The binder covers a stretch of a Lentilactobacillus phosphoglycerate mutase family protein built mostly from loops and helices, with charged, polar and aromatic side chains close together.

Target sequence: MKLLVMRHGETTFNHQRKFYGKTDVSLDETGVKQAEIVSKKLKNESLDAIIRSNMRRTAETSKPIIADHPNADLYVDSGFDEMSFGDWEGMDANQIEAADPQNWQRWLDQPFKVAPGNGESYETFKVRVTQAMTKYYQKLSPASTTLLIAHLGTLRTLYHSWFPSEDYWQTKFEAGCYSVFDLSADGIELLALNV

Starting nanobody: QVQLVESGGGLVQAGGSLRLSCAASGRTDDIYSMGWFRQAPGKERESVAAIRLRGGSAHYADSVKGRFTISRDNSKNTVYLQMNSLKPEDTAVYYCAASDVPFGLGGDFDFYWGQGTQVTVSS

Modelled complex:
Amino acid sequence: MKLLVMRHGETTFNHQRKFYGKTDVSLDETGVKQAEIVSKKLKNESLDAIIRSNMRRTAETSKPIIADHPNADLYVDSGFDEMSFGDWEGMDANQIEAADPQNWQRWLDQPFKVAPGNGESYETFKVRVTQAMTKYYQKLSPASTTLLIAHLGTLRTLYHSWFPSEDYWQTKFEAGCYSVFDLSADGIELLALNV
Amino acid sequence: QVQLVESGGGLVQAGGSLRLSCAASGRTDDIYSMGWFRQAPGKERESVAAIRLRGGSAHYADSVKGRFTISRDNSKNTVYLQMNSLKPEDTAVYYCAASDVPFGLGGDFDFYWGQGTQVTVSS
Repeated sequence: MKLLVMRHGETTFNHQRKFYGKTDVSLDETGVKQAEIVSKKLKNESLDAIIRSNMRRTAETSKPIIADHPNADLYVDSGFDEMSFGDWEGMDANQIEAADPQNWQRWLDQPFKVAPGNGESYETFKVRVTQAMTKYYQKLSPASTTLLIAHLGTLRTLYHSWFPSEDYWQTKFEAGCYSVFDLSADGIELLALNV
Repeated sequence: QVQLVESGGGLVQAGGSLRLSCAASGRTDDIYSMGWFRQAPGKERESVAAIRLRGGSAHYADSVKGRFTISRDNSKNTVYLQMNSLKPEDTAVYYCAASDVPFGLGGDFDFYWGQGTQVTVSS
């Protein structure tokens, strides 16, 4: 399977540095332009399937791409939703620390185990995302070209699941770009990053 | 763009001390926190210490609490790691990192990294 991945375009919460995952924020003007840029890059690419998370920001990002690929099968799957930050959603780091200092400190101490804002722990998030990707790897043809439209946390988690010896913290998927992977029985290969 | 430059690494005997520094330059008005990570051969990169640039609150990995101290220069986007009572298991490449949020997992946040500085602790 040839897998193309991209993150959604910018939202006002990204610009304001607010924590969010389940909060259903729309693209801002920059985000709309980023979606149009990627749509133009993908116009001549053959896509058999388009998978997106069940979020407005990925729906809006996908819209111009779907218009250019009317024969691609569309899948909407909440398994690719961003990590939930629970009670911390809609707040920046300073607001969270002031409002919830004890849970903030616990999360800082154990970021892989503690659920931020009583939302979703990284361990739970990783299982959800990797199970969703496995489902589509098994469902779709090995000869398919598939586009996944999701979130930075989702894509970074998939990448680290495929390349566990690489540095998790250095992996960056840029808005307005897509990246290309080959998923096969022989292994997983990164073909292009942020094109 | 943010550029991070580490200095202060080297070879030291067990029980010794080193002081690492990291200076951030470029577009630094977005930086909320800076910190230190380390990676030993064949291991995943791990958090060592982090500090919020506003308010100055600090966080430490359990393995370094009481031995390492992170601090910052109030007039600069520069952080220091004072490493005391060094052990052979502290041998690693130490990376400076900066983020517009506290260092954590998940979400739509970017991180910036330095090139790393080698710390070698001999027995």

Numbering runs sequentially along each chain and follows no antibody scheme. Every structure here is computed, and every verdict on binding is a prediction from a modelled interface, with nothing measured. Each step edits the parent, the best design so far. The starting nanobody has no reliably modelled position on the target.

## Step 1: position 110

Problem: What does D110S do in the binder's CDR3 loop?

Solution: It comes out behind in the prediction. Serine removes a negative charge, but neither design docks reliably, so contacts cannot explain the result.

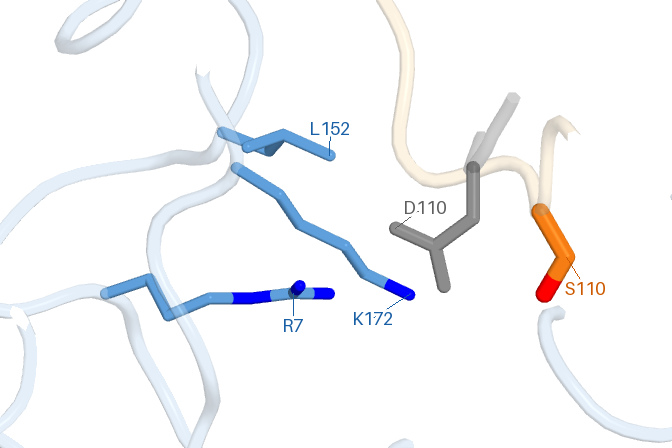
D110S near target R7, L152 and K172, with the old side chain gray, the new one orange and target residues blue. Here and below, any dashes link polar atoms that lie close in one sampled model; the text goes by what most predictions agree on, which may be fewer bonds.

## Step 2: positions 57 and 105

Problem: How do S57H in CDR2 and L105W in CDR3 fare together?

Solution: The calculation disfavors the pair. Both add bulky rings, but with docking still uncertain, neither can be singled out.

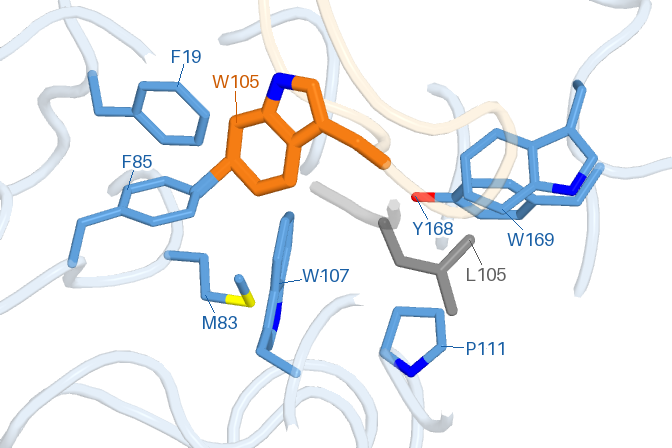
L105W with target residues including F19, W107, P111 and Y168.

## Step 3: position 111

Problem: What follows from F111P in CDR3?

Solution: The modelled interface improves. A credible pose appears, with binder P111 against target T171. Proline restricts the backbone and may help shape the loop. F111P is carried forward.

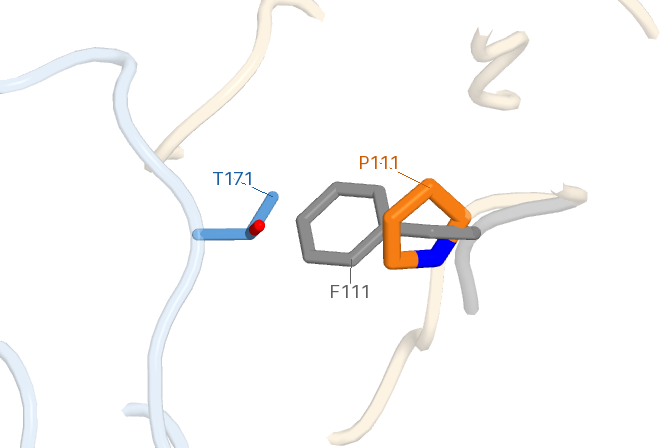
F111P beside target T171, with the models superimposed.

## Step 4: position 50

Problem: How does A50K in CDR2 change the prediction?

Solution: Predicted affinity falls sharply. Binder A50 rests against target W169, whereas the lysine variant has no dependable pose. A long, charged side chain probably cannot fit where a methyl group meets the ring.

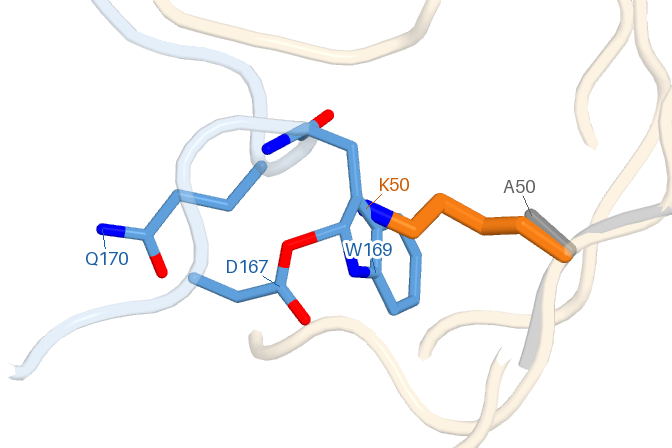
A50K near target D167, W169 and Q170, with the models superimposed.

## Step 5: position 109

Problem: What comes of adding a hydroxyl to CDR3 with F109Y?

Solution: The edit is predicted to weaken binding. Binder F109 lies against target R17, K18 and F19, and with tyrosine the placement becomes uncertain. The hydroxyl may lack room or a partner.

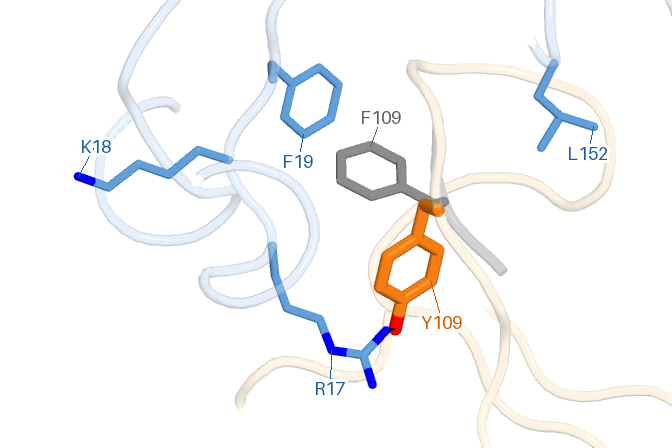
F109Y with target R17, K18, F19 and L152.

## Step 6: position 110

Problem: What happens with D110N in CDR3?

Solution: It comes out far behind in the prediction. Binder D110 forms a salt bridge with target R7 and a backbone hydrogen bond to R17, while the asparagine variant docks unreliably. Asparagine is similar in size but neutral, which suggests that the charge matters, consistent with D110S.

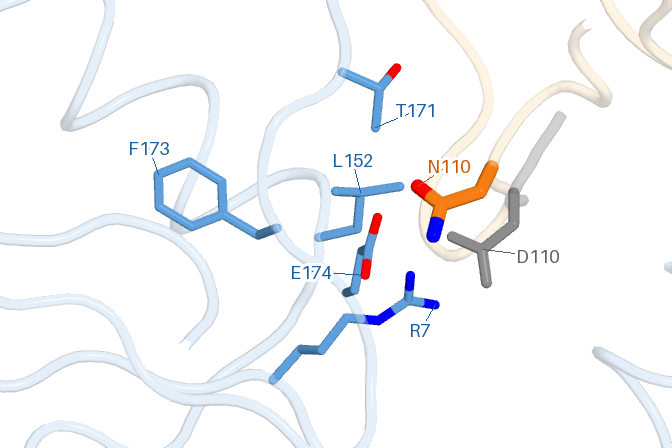
D110N with target residues including R7, L152 and E174.

## Step 7: position 108

Problem: What does lengthening a CDR3 acid with D108E do?

Solution: Predicted affinity is about level, and the parent stays. Both acids hydrogen-bond to target H8 and N14 and sit near the like-charged E82. Glutamate gives up hydrogen bonds to target R7 and L152, but gains a salt bridge to R57, a hydrogen bond to H151 and packing against Y20. Elsewhere, binder R27 and R52 engage target D92 and L108. The gains and losses seem to cancel.

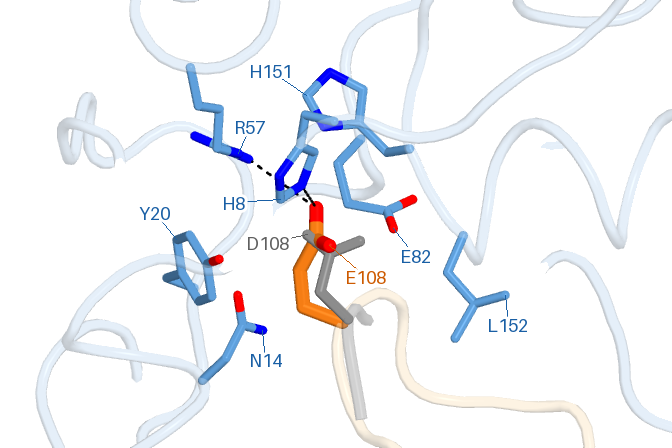
D108E with target residues including H8, R57, E82 and H151.

## Step 8: position 54

Problem: How does R54H fare in CDR2?

Solution: The calculation disfavors it. Binder R54 makes a salt bridge with target E97, and the variant lacks a trustworthy pose. Histidine, shorter and mostly neutral, probably cannot replace that pairing.

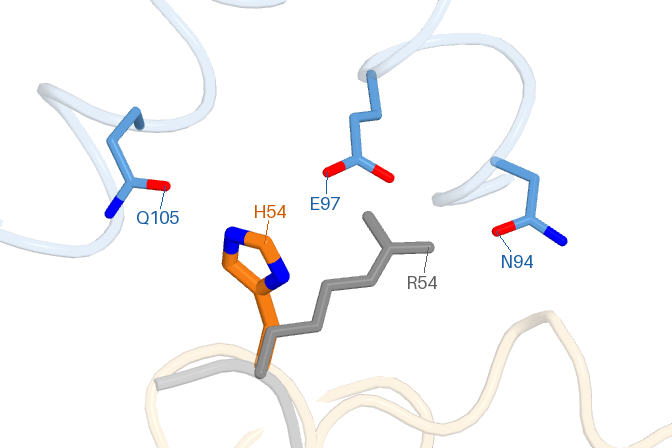
R54H near target N94, E97 and Q105, with the models superimposed.

## Step 9: position 29

Problem: What is the effect of D29N in CDR1?

Solution: Predicted affinity falls. Binder D29 only grazes target N94, yet the asparagine variant no longer docks convincingly. So light a contact does not explain the loss.

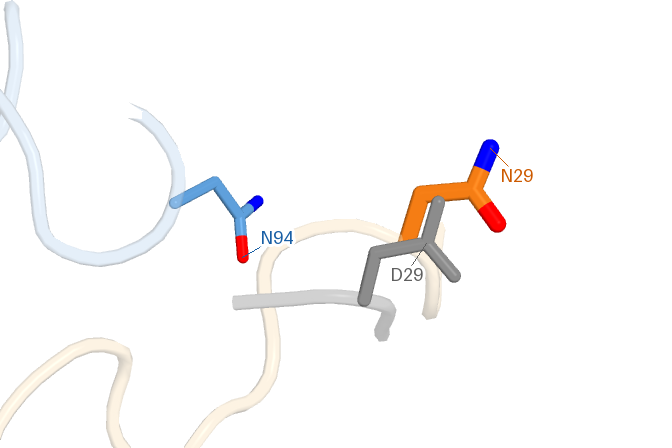
D29N beside target N94.

## Step 10: position 107

Problem: What does G107P do in CDR3?

Solution: It is predicted to strengthen binding. Glycine merely brushes target E82, F85, L152 and G153, whereas proline packs against F19 and F85. Binder D108 gains packing on target L152, though binder F109 loses K18. The ring plausibly fills space beside the aromatics while stiffening the loop. G107P joins the parent.

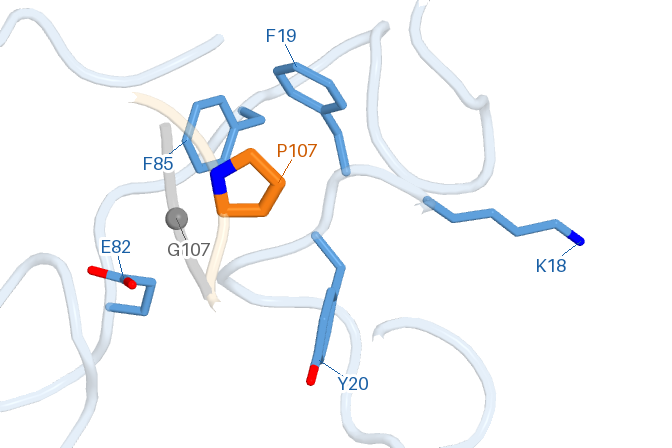
G107P with target residues including F19, E82 and F85.

## Step 11: position 105

Problem: How does L105P fare in the same loop?

Solution: The modelled interface deteriorates. Binder L105 touches target P111, F112 and Y168; proline keeps the first two and swaps Y168 for Y122. The pose shifts, and binder D110 gains a salt bridge to target R156, but binder E44 loses target L193 while binder S47 and A50 lose W169. Those losses may outweigh the gain.

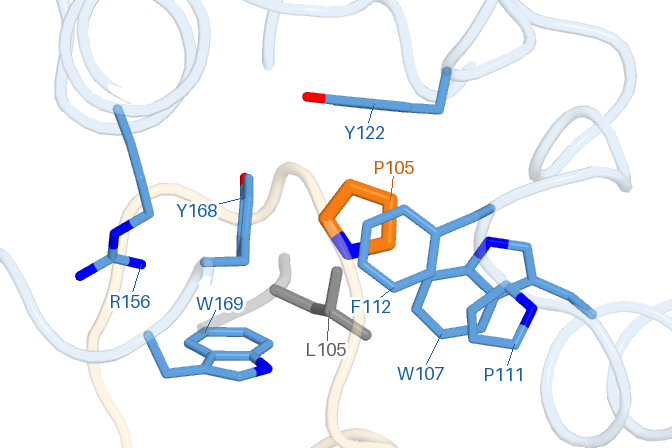
L105P with target residues including P111, F112, Y122 and Y168.

## Step 12: position 105

Problem: What about the isomeric swap L105I?

Solution: The calculation strongly disfavors it. Leucine's packing against target P111, F112 and Y168 gives way to an uncertain pose. Isoleucine is just as hydrophobic but branches nearer the backbone, so shape appears to matter here, as proline also suggests.

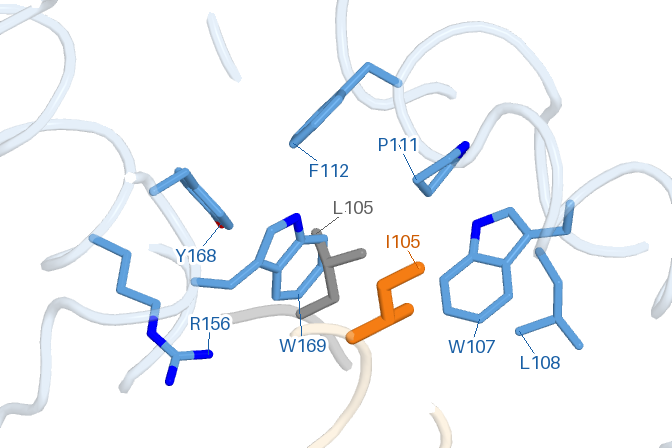
L105I with target residues including P111, F112 and Y168.

## Step 13: positions 104 and 109

Problem: What do G104V and F109L do together in CDR3?

Solution: The pair comes out behind in the prediction. Binder G104 makes a backbone hydrogen bond to target R156, whereas valine packs on F112 instead. Leucine keeps phenylalanine's contact with target R17 and adds N14. The pose shifts, and the lost hydrogen bond may contribute, but neither edit is tested alone.

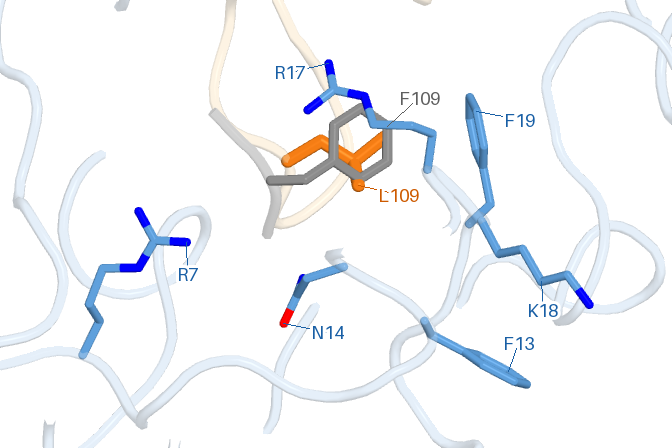
F109L with target residues including N14, R17 and F19.

## Step 14: position 100

Problem: What follows from D100E in CDR3?

Solution: Predicted affinity rises. Both acids pack against target R17 and form a salt bridge with it, and glutamate also reaches A93. The extra methylene seems to add contact while preserving the charge pair. D100E is kept.

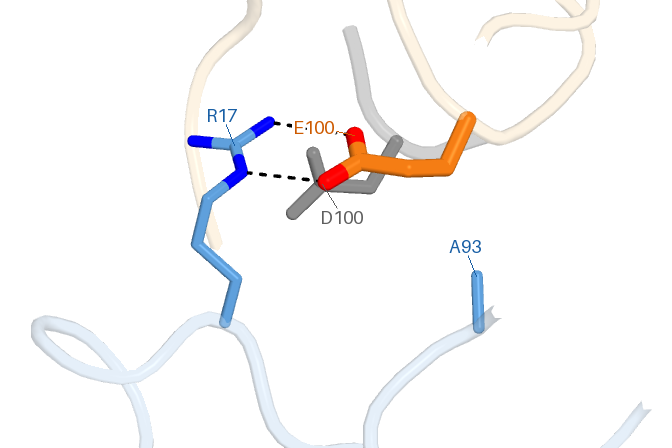
D100E with target R17 and A93.

## Step 15: position 55

Problem: How does G55S in CDR2 fare?

Solution: The prediction is essentially unchanged, so the parent stands. Neither residue has a lasting contact with the target. Binder P111 loses its contact with target T171, at no evident cost.

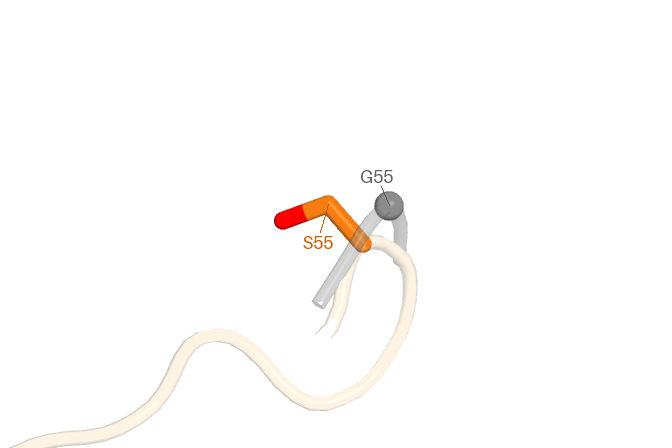
G55S, with no target residue close enough to draw.

## Step 16: positions 30 and 109

Problem: What comes of D30S in CDR1 with F109H in CDR3?

Solution: The calculation favors the pair. Binder D30 packs on target N94, while serine only skims A93 and N94. Binder F109 lies against target R17 and F19; histidine trades F19 for N14 and adds a hydrogen bond to R17.

Elsewhere, binder L105 and G106 gain contacts with target Y122 and binder D108 packs on H8, while binder P111 loses T171. A compact polar ring may suit this spot, but the credit cannot be divided. Both edits are carried forward.

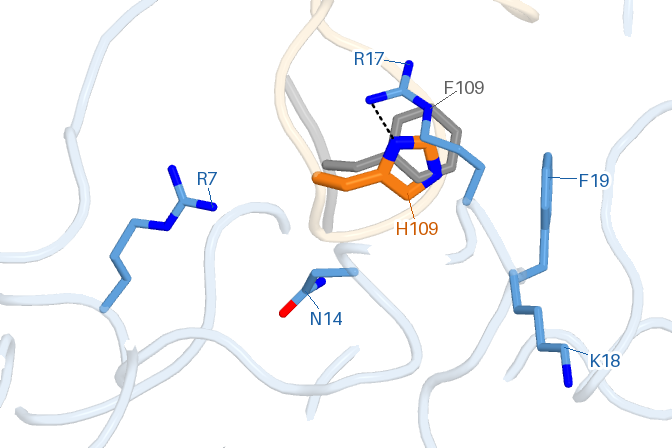
F109H with target residues including N14, R17 and F19.

## Step 17: positions 50 and 110

Problem: How do A50Y in CDR2 and D110H in CDR3 fare together?

Solution: Predicted affinity drops steeply. The parent has binder A50 on target W169 and binder D110 bonded to R7 and R17, whereas the variant cannot be placed with confidence. Crowding or lost charge could be responsible, echoing A50K and D110N.

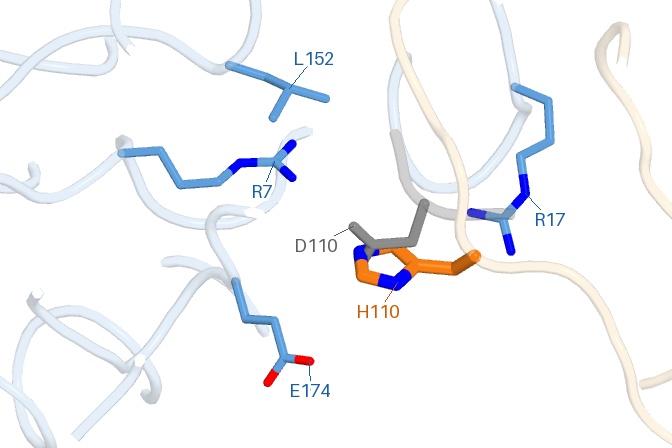
D110H with target R7, R17, L152 and E174.

## Step 18: position 103

Problem: What does F103Q do in CDR3?

Solution: The modelled interface deteriorates greatly. Both side chains touch target W169, while binder S47 exchanges its hydrogen bond to target Q170 for simple packing. A flexible amide probably matches tryptophan less well than an aromatic ring does, though the contacts only partly explain so large a drop.

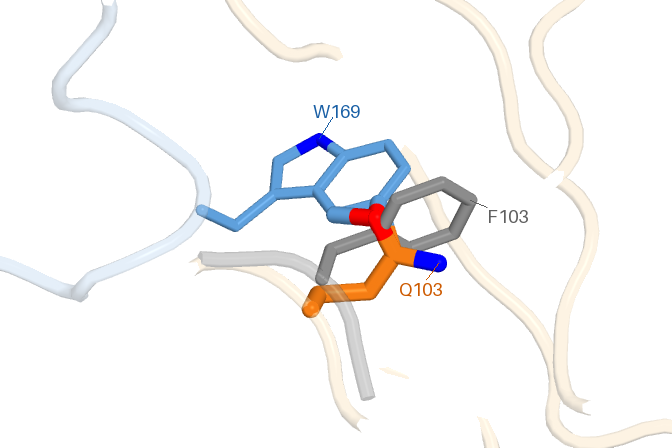
F103Q beside target W169.

## What this target wants

The best design comes from step 16 and carries D30S, D100E, G107P, F109H and F111P. It has a confidently modelled interface and comes out far ahead of the start in the prediction.

Final sequence: QVQLVESGGGLVQAGGSLRLSCAASGRTDSIYSMGWFRQAPGKERESVAAIRLRGGSAHYADSVKGRFTISRDNSKNTVYLQMNSLKPEDTAVYYCAASEVPFGLGPDHDPYWGQGTQVTVSS

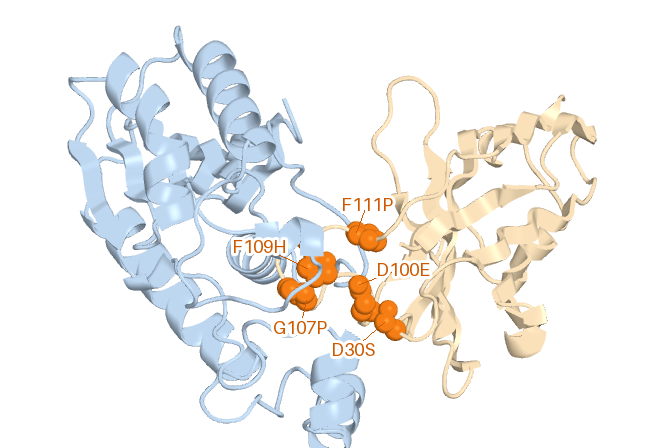
The final complex, with the target pale blue, the binder pale orange and changed side chains as orange spheres.

The predictions favor an acidic CDR3 facing the target's arginines: binder D108 and D110 pair with R7, and binder E100 with R17. Glutamate is preferred at 100 and about equal to aspartate at 108. Binder H109, supported only together with S30, also hydrogen-bonds to target R17. Beyond CDR3, binder R54 supplies a positive partner for target E97, and binder D29 hydrogen-bonds to N94.

The aromatic surfaces appear to want closely fitting nonpolar groups. Target W169 takes the binder's small A50 and aromatic F103, target P111, F112, Y122 and Y168 take binder L105, and target F19 takes binder P107. Proline is also favored at binder position 111, perhaps for loop shape.

The calculations argue against removing the charge at binder positions 29, 54 or 110, enlarging A50, reshaping L105, putting tyrosine at 109 or replacing the F103 ring with an amide.